# Antibody side-chain swaps against a TY-Chap C-terminal domain

A tryptophan on a helix near the N-terminus marks the binding site on this target, a TY-Chap C-terminal domain-containing protein from Actinomycetes. The binder is an antibody Fv. All structures and binding effects described here are computed, and none is measured.

Target sequence: MTLRRDQIEWACADSTALIELVGFGMDEVVELRELAEHEWDRGNAEIAQHLEQEASAWGHTVRLLRAALAAAGIEEHTGRHRRAS

Starting Fv: VH: DVQLQESGPSLVKPSQTLSLTCSVTGDSISIGFWSWIRKFPGNRLEYMGYVNFDGLTRYNPSLKSRISITRDTSKNQYYLDLNSVTTEDTATYYCANTGKGYWGQGTLVTVSA VL: DIVLTQSPATLSVTPGNSVSLSCRASQSIGSALHWYQQKSHESPRLLIKAATERMSGIPSRFSGSGSGTDFTLSINSVETEDFGMYFCQQFSQMPYTFGGGTKLEIK

Predicted structure:
């Protein structure tokens, strides 16, 4: 899953936005893995593999967002002064 | 200034669909997460679900079979449909972007025969 | 579902005194917690986002602390306009949930 530039800019400007995106991505990973397990149990291997690939892509996106969250959280504890003129 | 305003009927009969509109001015619903939240008599708040920046939705599992949240970015509006309502759905309904602190004023919807 | 337990349910205080309101999560939510004030017949007002970040326009007597499972909203020198309901909300995972609220009232 690829985020648009305006979505990236929104997320990088606000730790709440990053937290919301991480939560969304983790929910996607969980849901897709559950669907894949269901399709494996039904013998639908091609569908199950596609769902696992989508879950893995979301997992990768979440890792990137968590790295951005860690950087934003560090900036929020020390960087709250960035608005001072 | 950002403003969220709920609109729709204040009285709905049991078994009907509750339909509400949130009109947003001053900010774009194409960015972020846009929510419906309700407050029952007795001050209990329930998060109903959201539609996000890509039009994707996620719903409270307690409502998943009955709830639909949609949007129209050209009108900068998003919508709640709650099917098969009962008197237990009587609540004040809010639209909100909780991460930015935006809340509508709320609309009381009473479900009664 | 992540349960948020707010305590006390009611907190009676004389204006000028300081108070702390508690929100405890049934599992870790990191910093994914909002604090709201809601007065009668009004919409919730976001006071503190992401556990510690005071919103613009919120008086400095309000502060938030905590992470993981234990969160505190502190009000230093309570004023008469501060009486009302206070809710916490987690946004770590769906369904997002609210605490049952703390009513802050005049002693």
């Amino acid at each position: 899953m690829t985020l648009r530039r305006d979505q990236i800019e929104w997320a990088c400007a606000d730790s709440t936005a990053l937290i919301e995106l991480v939560g969304f991505g983790m929910d996607e990973v969980v849901e897709l893995r559950e669907l894949a397990e269901h399709e494996w149990d039904r013998g639908n291997a091609e569908i199950a593999q596609h769902l696992e690939q989508e879950a893995s892509a979301w997992g990768h996106t979440v890792r990137l967002l968590r790295a951005a969250l860690a950087a934003a959280g560090i900036e929020e504890h020390t960087g709250r002064h960035r608005r001072a003129s | 200034d950002v403003q969220l305003q709920e609109s729709g009927p204040s009285l709905v009969k049991p078994s009907q669909t509750l339909s509400l509109t949130c009109s947003v001015t001053g900010d774009s619903i194409s960015i972020g997460f846009w929510s419906w939240i309700r407050k029952f008599p007795g001050n209990r708040l329930e998060y109903m679900g959201y539609v996000n920046f890509d039009g994707l939705t996620r719903y409270n599992p307690s409502l998943k079979s009955r709830i639909s949240i949609t949007r129209d970015t050209s009108k900068n509006q998003y919508y709640l449909d709650l099917n098969s309502v009962t008197t237990e759905d009587t609540a004040t309904y809010y639209c909100a972007n909780t991460g930015k602190g935006y809340w509508g004023q709320g609309t009381l919807v009473t479900v009664s025969a | 579902d992540i349960v948020l337990t707010q305590s006390p349910a009611t907190l009676s205080v004389t204006p000028g005194n300081s108070v702390s309101l508690s929100c405890r999560a049934s599992q870790s939510i990191g910093s994914a917690l909002h604090w709201y004030q809601q007065k009668s017949h009004e919409s919730p007002r976001l006071l503190i986002k992401a556990a510690t970040e005071r919103m613009s326009g919120i008086p400095s007597r309000f502060s938030g602390s905590g992470s993981g499972t234990d969160f505190t909203l502190s009000i230093n020198s309570v004023e008469t306009e501060d009486f009302g309901m206070y809710f916490c909300q987690q946004f770590s995972q769906m369904p997002y949930t609210f605490g049952g609220g703390t009513k802050l009232e005049i002693k």

Numbering runs sequentially along each chain. Binder residues carry the prefix VH or VL, and unprefixed residues belong to the target. Initially, the heavy-chain loops cover the tryptophan, W10, along with L21 and F24, while the light chain lies against T16, I19 and E20. Each mutant is compared with the parent, the best design up to that point.

## VH F53N + VH G99R + VL S31I

VH F53 in CDR-H2 rests on L3, Q7, W10 and L21. VH G99 grazes T16 and E20, and VL S31 grazes I19. Predicted binding is much weaker, and no reliable pose emerges. Asparagine probably covers this largely nonpolar patch poorly, though the other swaps may contribute.

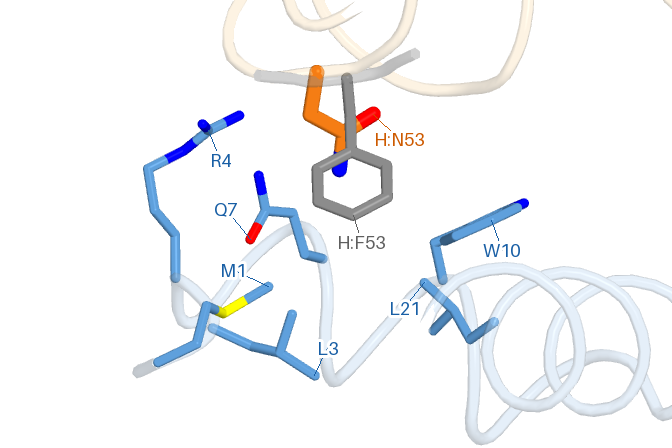
VH F53N overlaid on the parent's pose near L3, Q7, W10 and L21, with the old side chain gray, the new one orange and target residues blue. Each close-up shows one of several predicted models, with close polar atoms joined by dashes; the description keeps to bonds found in a majority of the models.

## VH N52P + VH F53Q + VL E53Y

Alongside VH F53, this mutant replaces VH N52, which brushes F24, and VL E53, which pairs with R80 but sits near the like-charged E76. The swaps are predicted to impair binding. The pose is uncertain, but a lost ring, a lost salt bridge and a proline-constrained loop are all plausible causes.

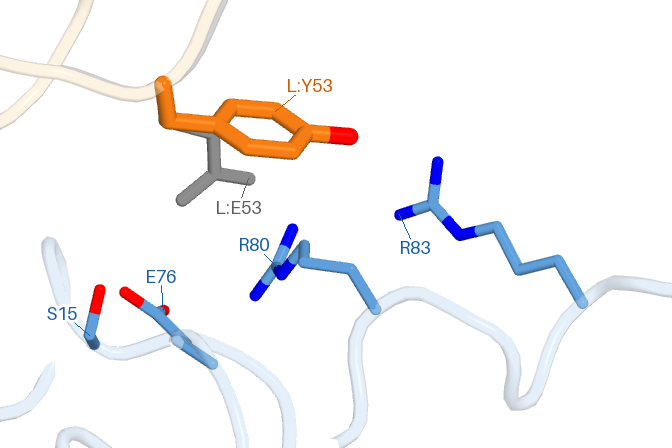
VL E53Y overlaid on the parent's pose near S15, E76, R80 and R83.

## VH S30R + VH G32R + VL Q93M

In CDR-H1, VH S30 makes a backbone hydrogen bond to R4, and VH G32 skims W10. VL Q93 has marginal contact with D27. The result is a predicted loss, without a dependable pose. The arginines may crowd W10 or be repelled by R4.

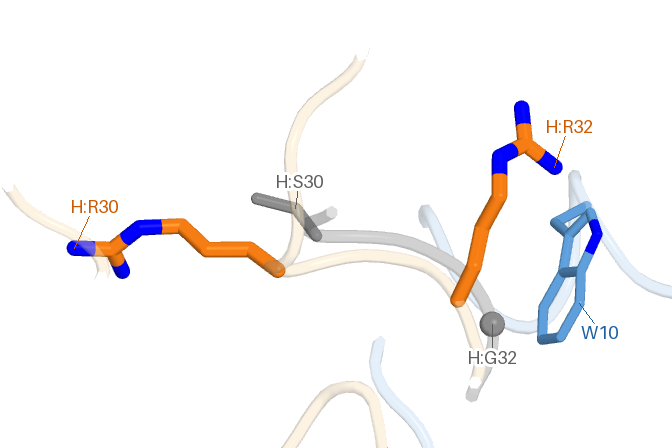
VH S30R + VH G32R beside W10.

## VH I31W + VH D54R + VH G99A

VH I31 lies against W10, VH D54 forms a salt bridge with R4 and a hydrogen bond to Q7, and VH G99 sits near T16 and E20. This combination is predicted to destabilize the complex. Although the binding mode is unresolved, charge reversal opposite R4 is a likely liability.

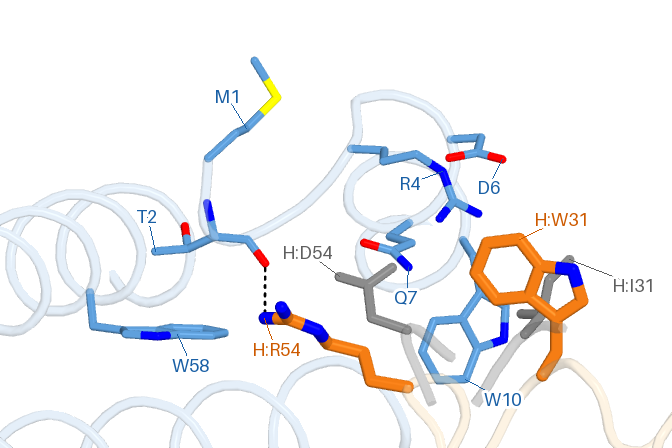
VH D54R + VH I31W near R4, D6, Q7 and W10.

## VH I31M + VL M94N

VH I31 contacts W10, while VL M94 in CDR-L3 only brushes D27. Predicted binding is essentially unchanged, and the starting design remains the parent. The pose shifts, and the flexible VH M31 reaches D6 and Q7 as well as W10, while VL N94 stays peripheral. Broader contact brings no net benefit here.

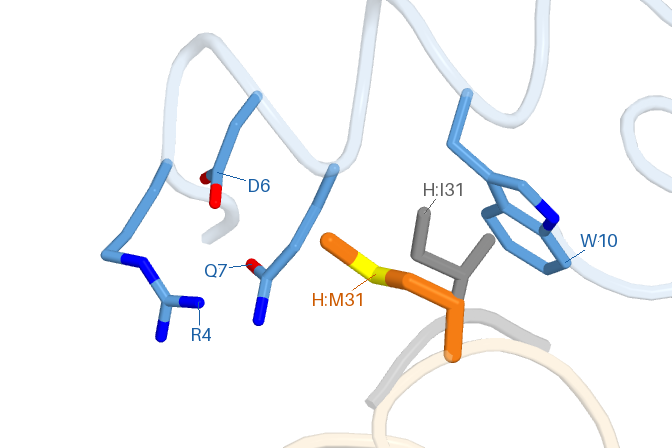
VH I31M near R4, D6, Q7 and W10.

## VH F33Y + VH T98F

VH F33 sits centrally among W10, E20, L21 and F24, and VH T98 in CDR-H3 lightly touches E20. A large predicted loss follows, with no credible pose. The center may lack room for an added hydroxyl, a second ring or both.

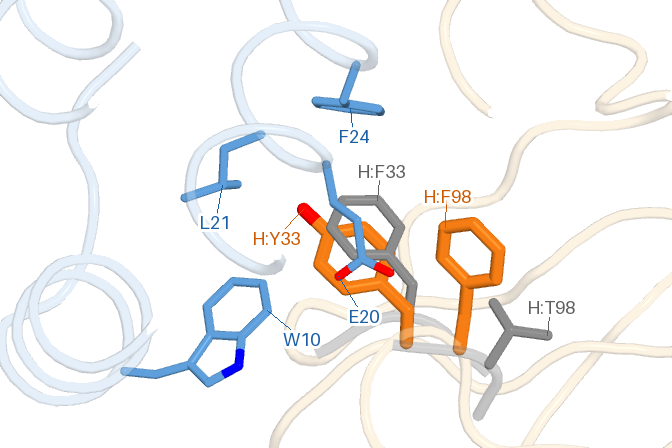
VH F33Y + VH T98F overlaid on the parent's pose near W10, E20, L21 and F24.

## VH S30E + VH G32W

These swaps replace VH S30, whose backbone bonds to R4, and the glycine beside W10. They are predicted to impair binding severely, and the Fv cannot be placed reliably. Glutamate should be compatible with R4, so suspicion falls on bulk at VH position 32, as with the earlier arginine.

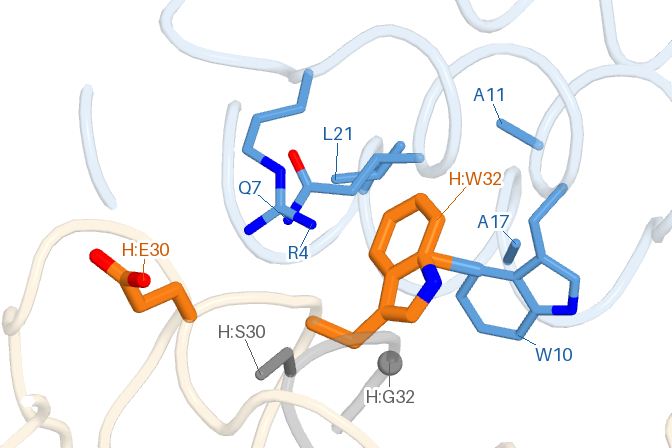
VH G32W + VH S30E near R4, W10, A17 and L21.

## VH F33I + VH F53V + VL E53Q

Both phenylalanines contacting W10 and L21 become branched aliphatic residues, and VL E53 loses the charge that pairs with R80. The complex is predicted to be strongly destabilized. No trustworthy pose is available, but smaller side chains probably cannot reproduce the rings' broad packing.

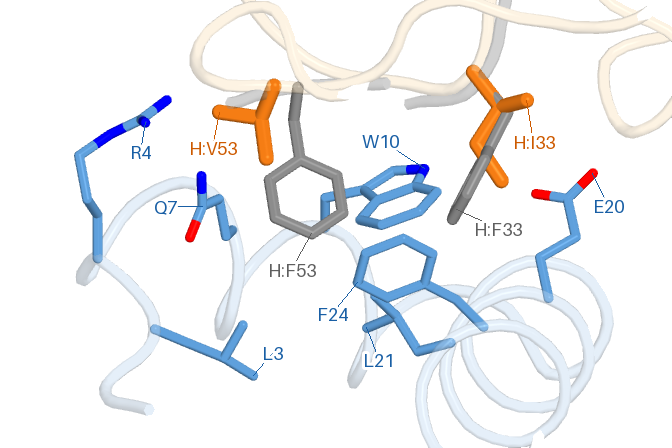
VH F53V + VH F33I overlaid on the parent's pose near L3, W10, L21 and F24.

## VH I31M + VH N52I

VH I31 touches W10, and the polar VH N52 makes little contact with F24. The pair gives a large predicted gain and becomes the parent. VH M31 again spans D6, Q7 and W10. VH I52 now presses against F24, as does VH R58, while VH F33 loses that contact. Because the methionine brought no gain with its earlier partner, nonpolar packing by isoleucine is the likelier cause, although the two may cooperate.

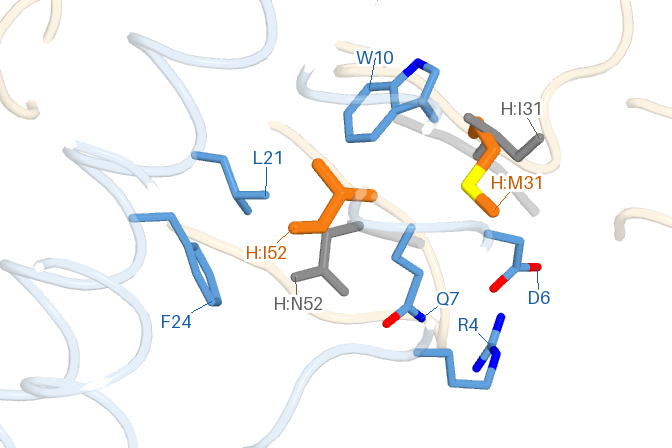
VH I31M + VH N52I near D6, Q7, W10 and F24.

## VH L56W + VL G30F + VL M94N

VH L56 in CDR-H2 contacts M1 and F24, VL G30 in CDR-L1 has no steady partner, and VL M94 grazes D27. Predicted binding stays about level, so the parent is retained. VH W56 covers L3, F24 and W58, and VL N94 makes a backbone hydrogen bond to D27, but VL F30 finds no lasting contact. VH F33 regains F24, while VL E53 loses a hydrogen bond to S15. These changes may offset one another.

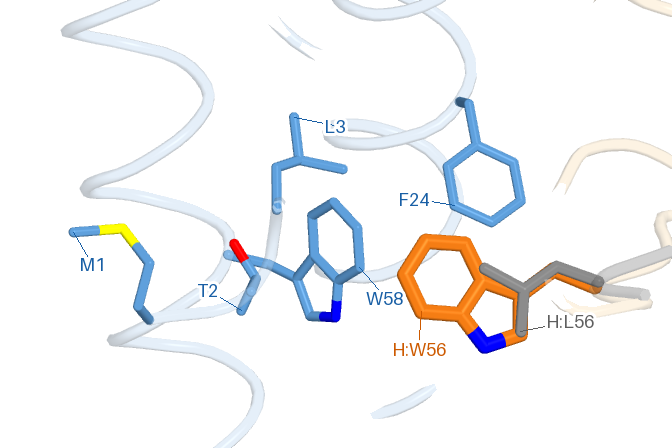
VH L56W near M1, L3, F24 and W58.

## VH Y50N + VL F91I

VH Y50 lies against F24, and VL F91 in CDR-L3 covers T16, I19 and E20. Predicted binding is far weaker. VH N50 leaves F24 and merely skims E20, VL I91 keeps only T16 and I19, and VH M31 loses D6. The shorter side chains apparently leave the interface underfilled.

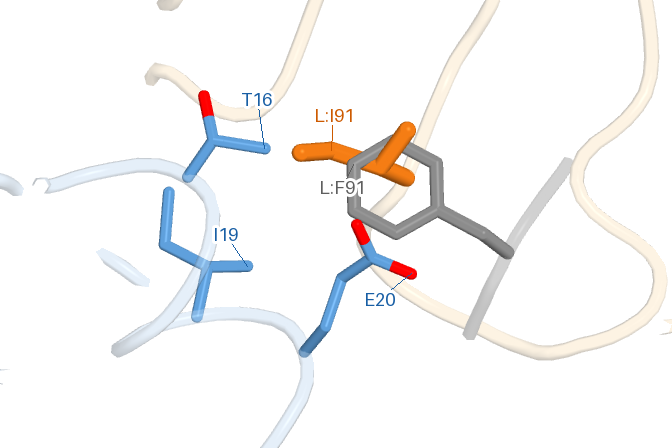
VL F91I beside T16, I19 and E20.

## VH Y50L + VH L56I + VH T98V

VH Y50 and VH L56 share F24, the latter also touching M1, while VH T98 brushes E20. The mutant shows a large predicted loss. VH L50 and VH I56 preserve those contacts, VH V98 disengages, and the VL E53 bond to S15 disappears, while new contacts form elsewhere with M1, D27 and E31. These changes do not readily explain the loss, though both mutants lacking VH Y50 fare poorly.

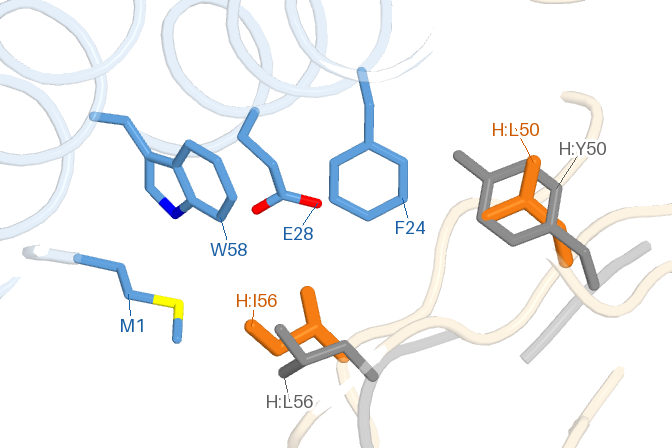
VH L56I + VH Y50L near M1, F24, E28 and W58.

## VH L56W + VL G30F + VL S31I

VH L56 contacts M1 and F24, whereas neither CDR-L1 residue engages the parent's target surface steadily. The swaps are predicted to stabilize the complex and are carried forward. VH W56 again covers L3, F24 and W58, VH F33 regains F24, and VL E53 loses its bond to S15. This time VL F30 reaches I74, E75 and E76, and VL I31 meets I19. Comparison with the earlier VH L56W mutant suggests that VL I31 helps seat a nonpolar patch, although retaining VL M94 could also matter.

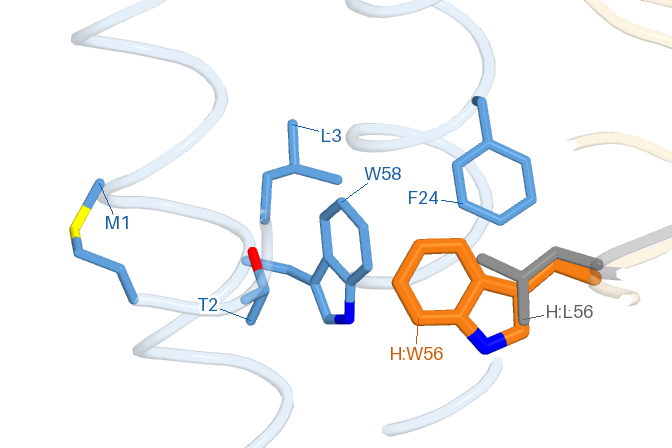
VH L56W near M1, L3, F24 and W58.

## VH D54E + VH R58N + VL A50N

VH D54 binds R4 and Q7. VH R58 lies along F24, D27 and E28, bonding to the D27 backbone and forming salt bridges with E28 and E31. VL A50 in CDR-L2 grazes T16. The set is predicted to improve binding and becomes the parent.

VH E54 keeps both polar interactions, VH N58 hydrogen-bonds to D27, and VL N50 bonds to S15 and T16. VL I31 gains I74, while VH F33 leaves F24. The new hydrogen bonds may outweigh the lost salt bridges, which often contribute little when exposed to solvent.

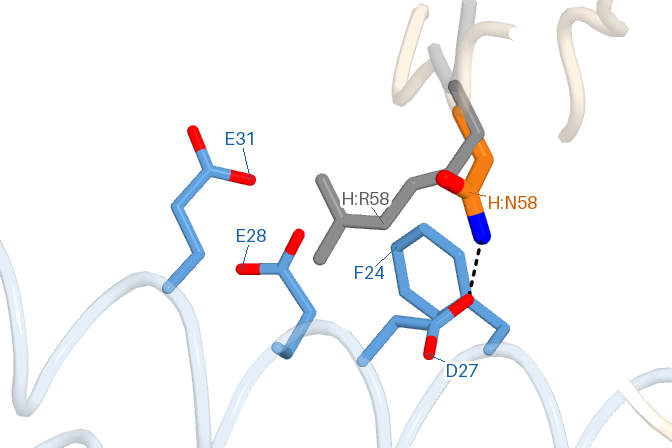
VH R58N near F24, D27, E28 and E31.

## VH F33L + VL I31Y + VL Y96F

VH F33 contacts W10, E20 and L21, VL I31 bridges I19 and I74, and VL Y96 skims E20. Predicted binding is sharply weaker, with no convincing pose, and the parent stands. Every mutant that alters VH F33 suffers a large predicted loss, suggesting a close fit for phenylalanine, though none changes it alone.

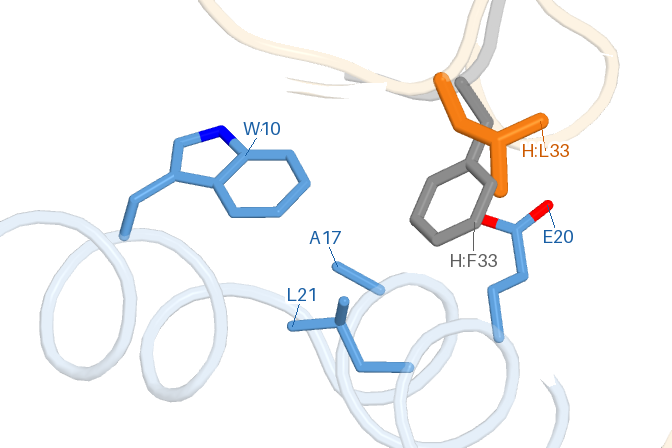
VH F33L overlaid on the parent's pose near W10, A17, E20 and L21.

## The resulting design

The best design carries VH I31M + VH N52I + VH D54E + VH L56W + VH R58N and VL G30F + VL S31I + VL A50N. Its predicted binding is much stronger than that of the starting Fv, and its interface is modelled with confidence.

Final Fv: VH: DVQLQESGPSLVKPSQTLSLTCSVTGDSISMGFWSWIRKFPGNRLEYMGYVIFEGWTNYNPSLKSRISITRDTSKNQYYLDLNSVTTEDTATYYCANTGKGYWGQGTLVTVSA VL: DIVLTQSPATLSVTPGNSVSLSCRASQSIFIALHWYQQKSHESPRLLIKNATERMSGIPSRFSGSGSGTDFTLSINSVETEDFGMYFCQQFSQMPYTFGGGTKLEIK

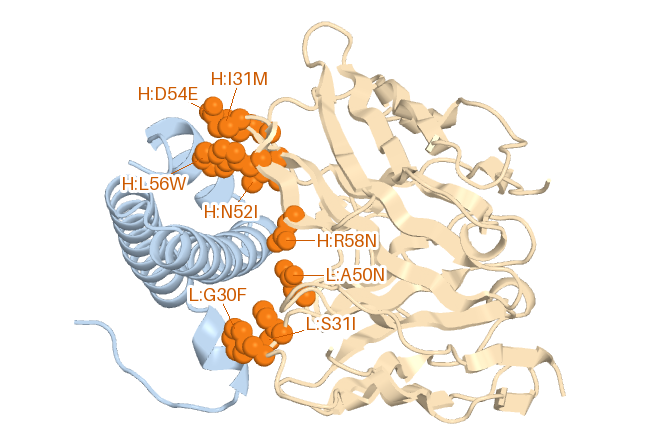
The final complex, with the target pale blue, the binder pale orange and side chains that differ from the start as orange spheres.

## What the target asks of a binder

The predictions favor an aromatic core: VH F33 and VH F53 against W10 and L21, VH Y50 against F24, and VL F91 over T16, I19 and E20. Nonpolar side chains extend it, with VH M31 at W10, VH I52 and VH W56 around F24, and VL F30 and VL I31 on the surface formed by I19 and I74.

At the rim, the models favor an acid at VH position 54 facing R4, VL K49 opposite D14, and asparagines at VH position 58 for D27 and VL position 50 for S15 and T16. They disfavor replacing the core rings, adding bulk at VH G32 and placing positive charge near R4. Because every mutant combines swaps, these preferences for individual positions remain inferences.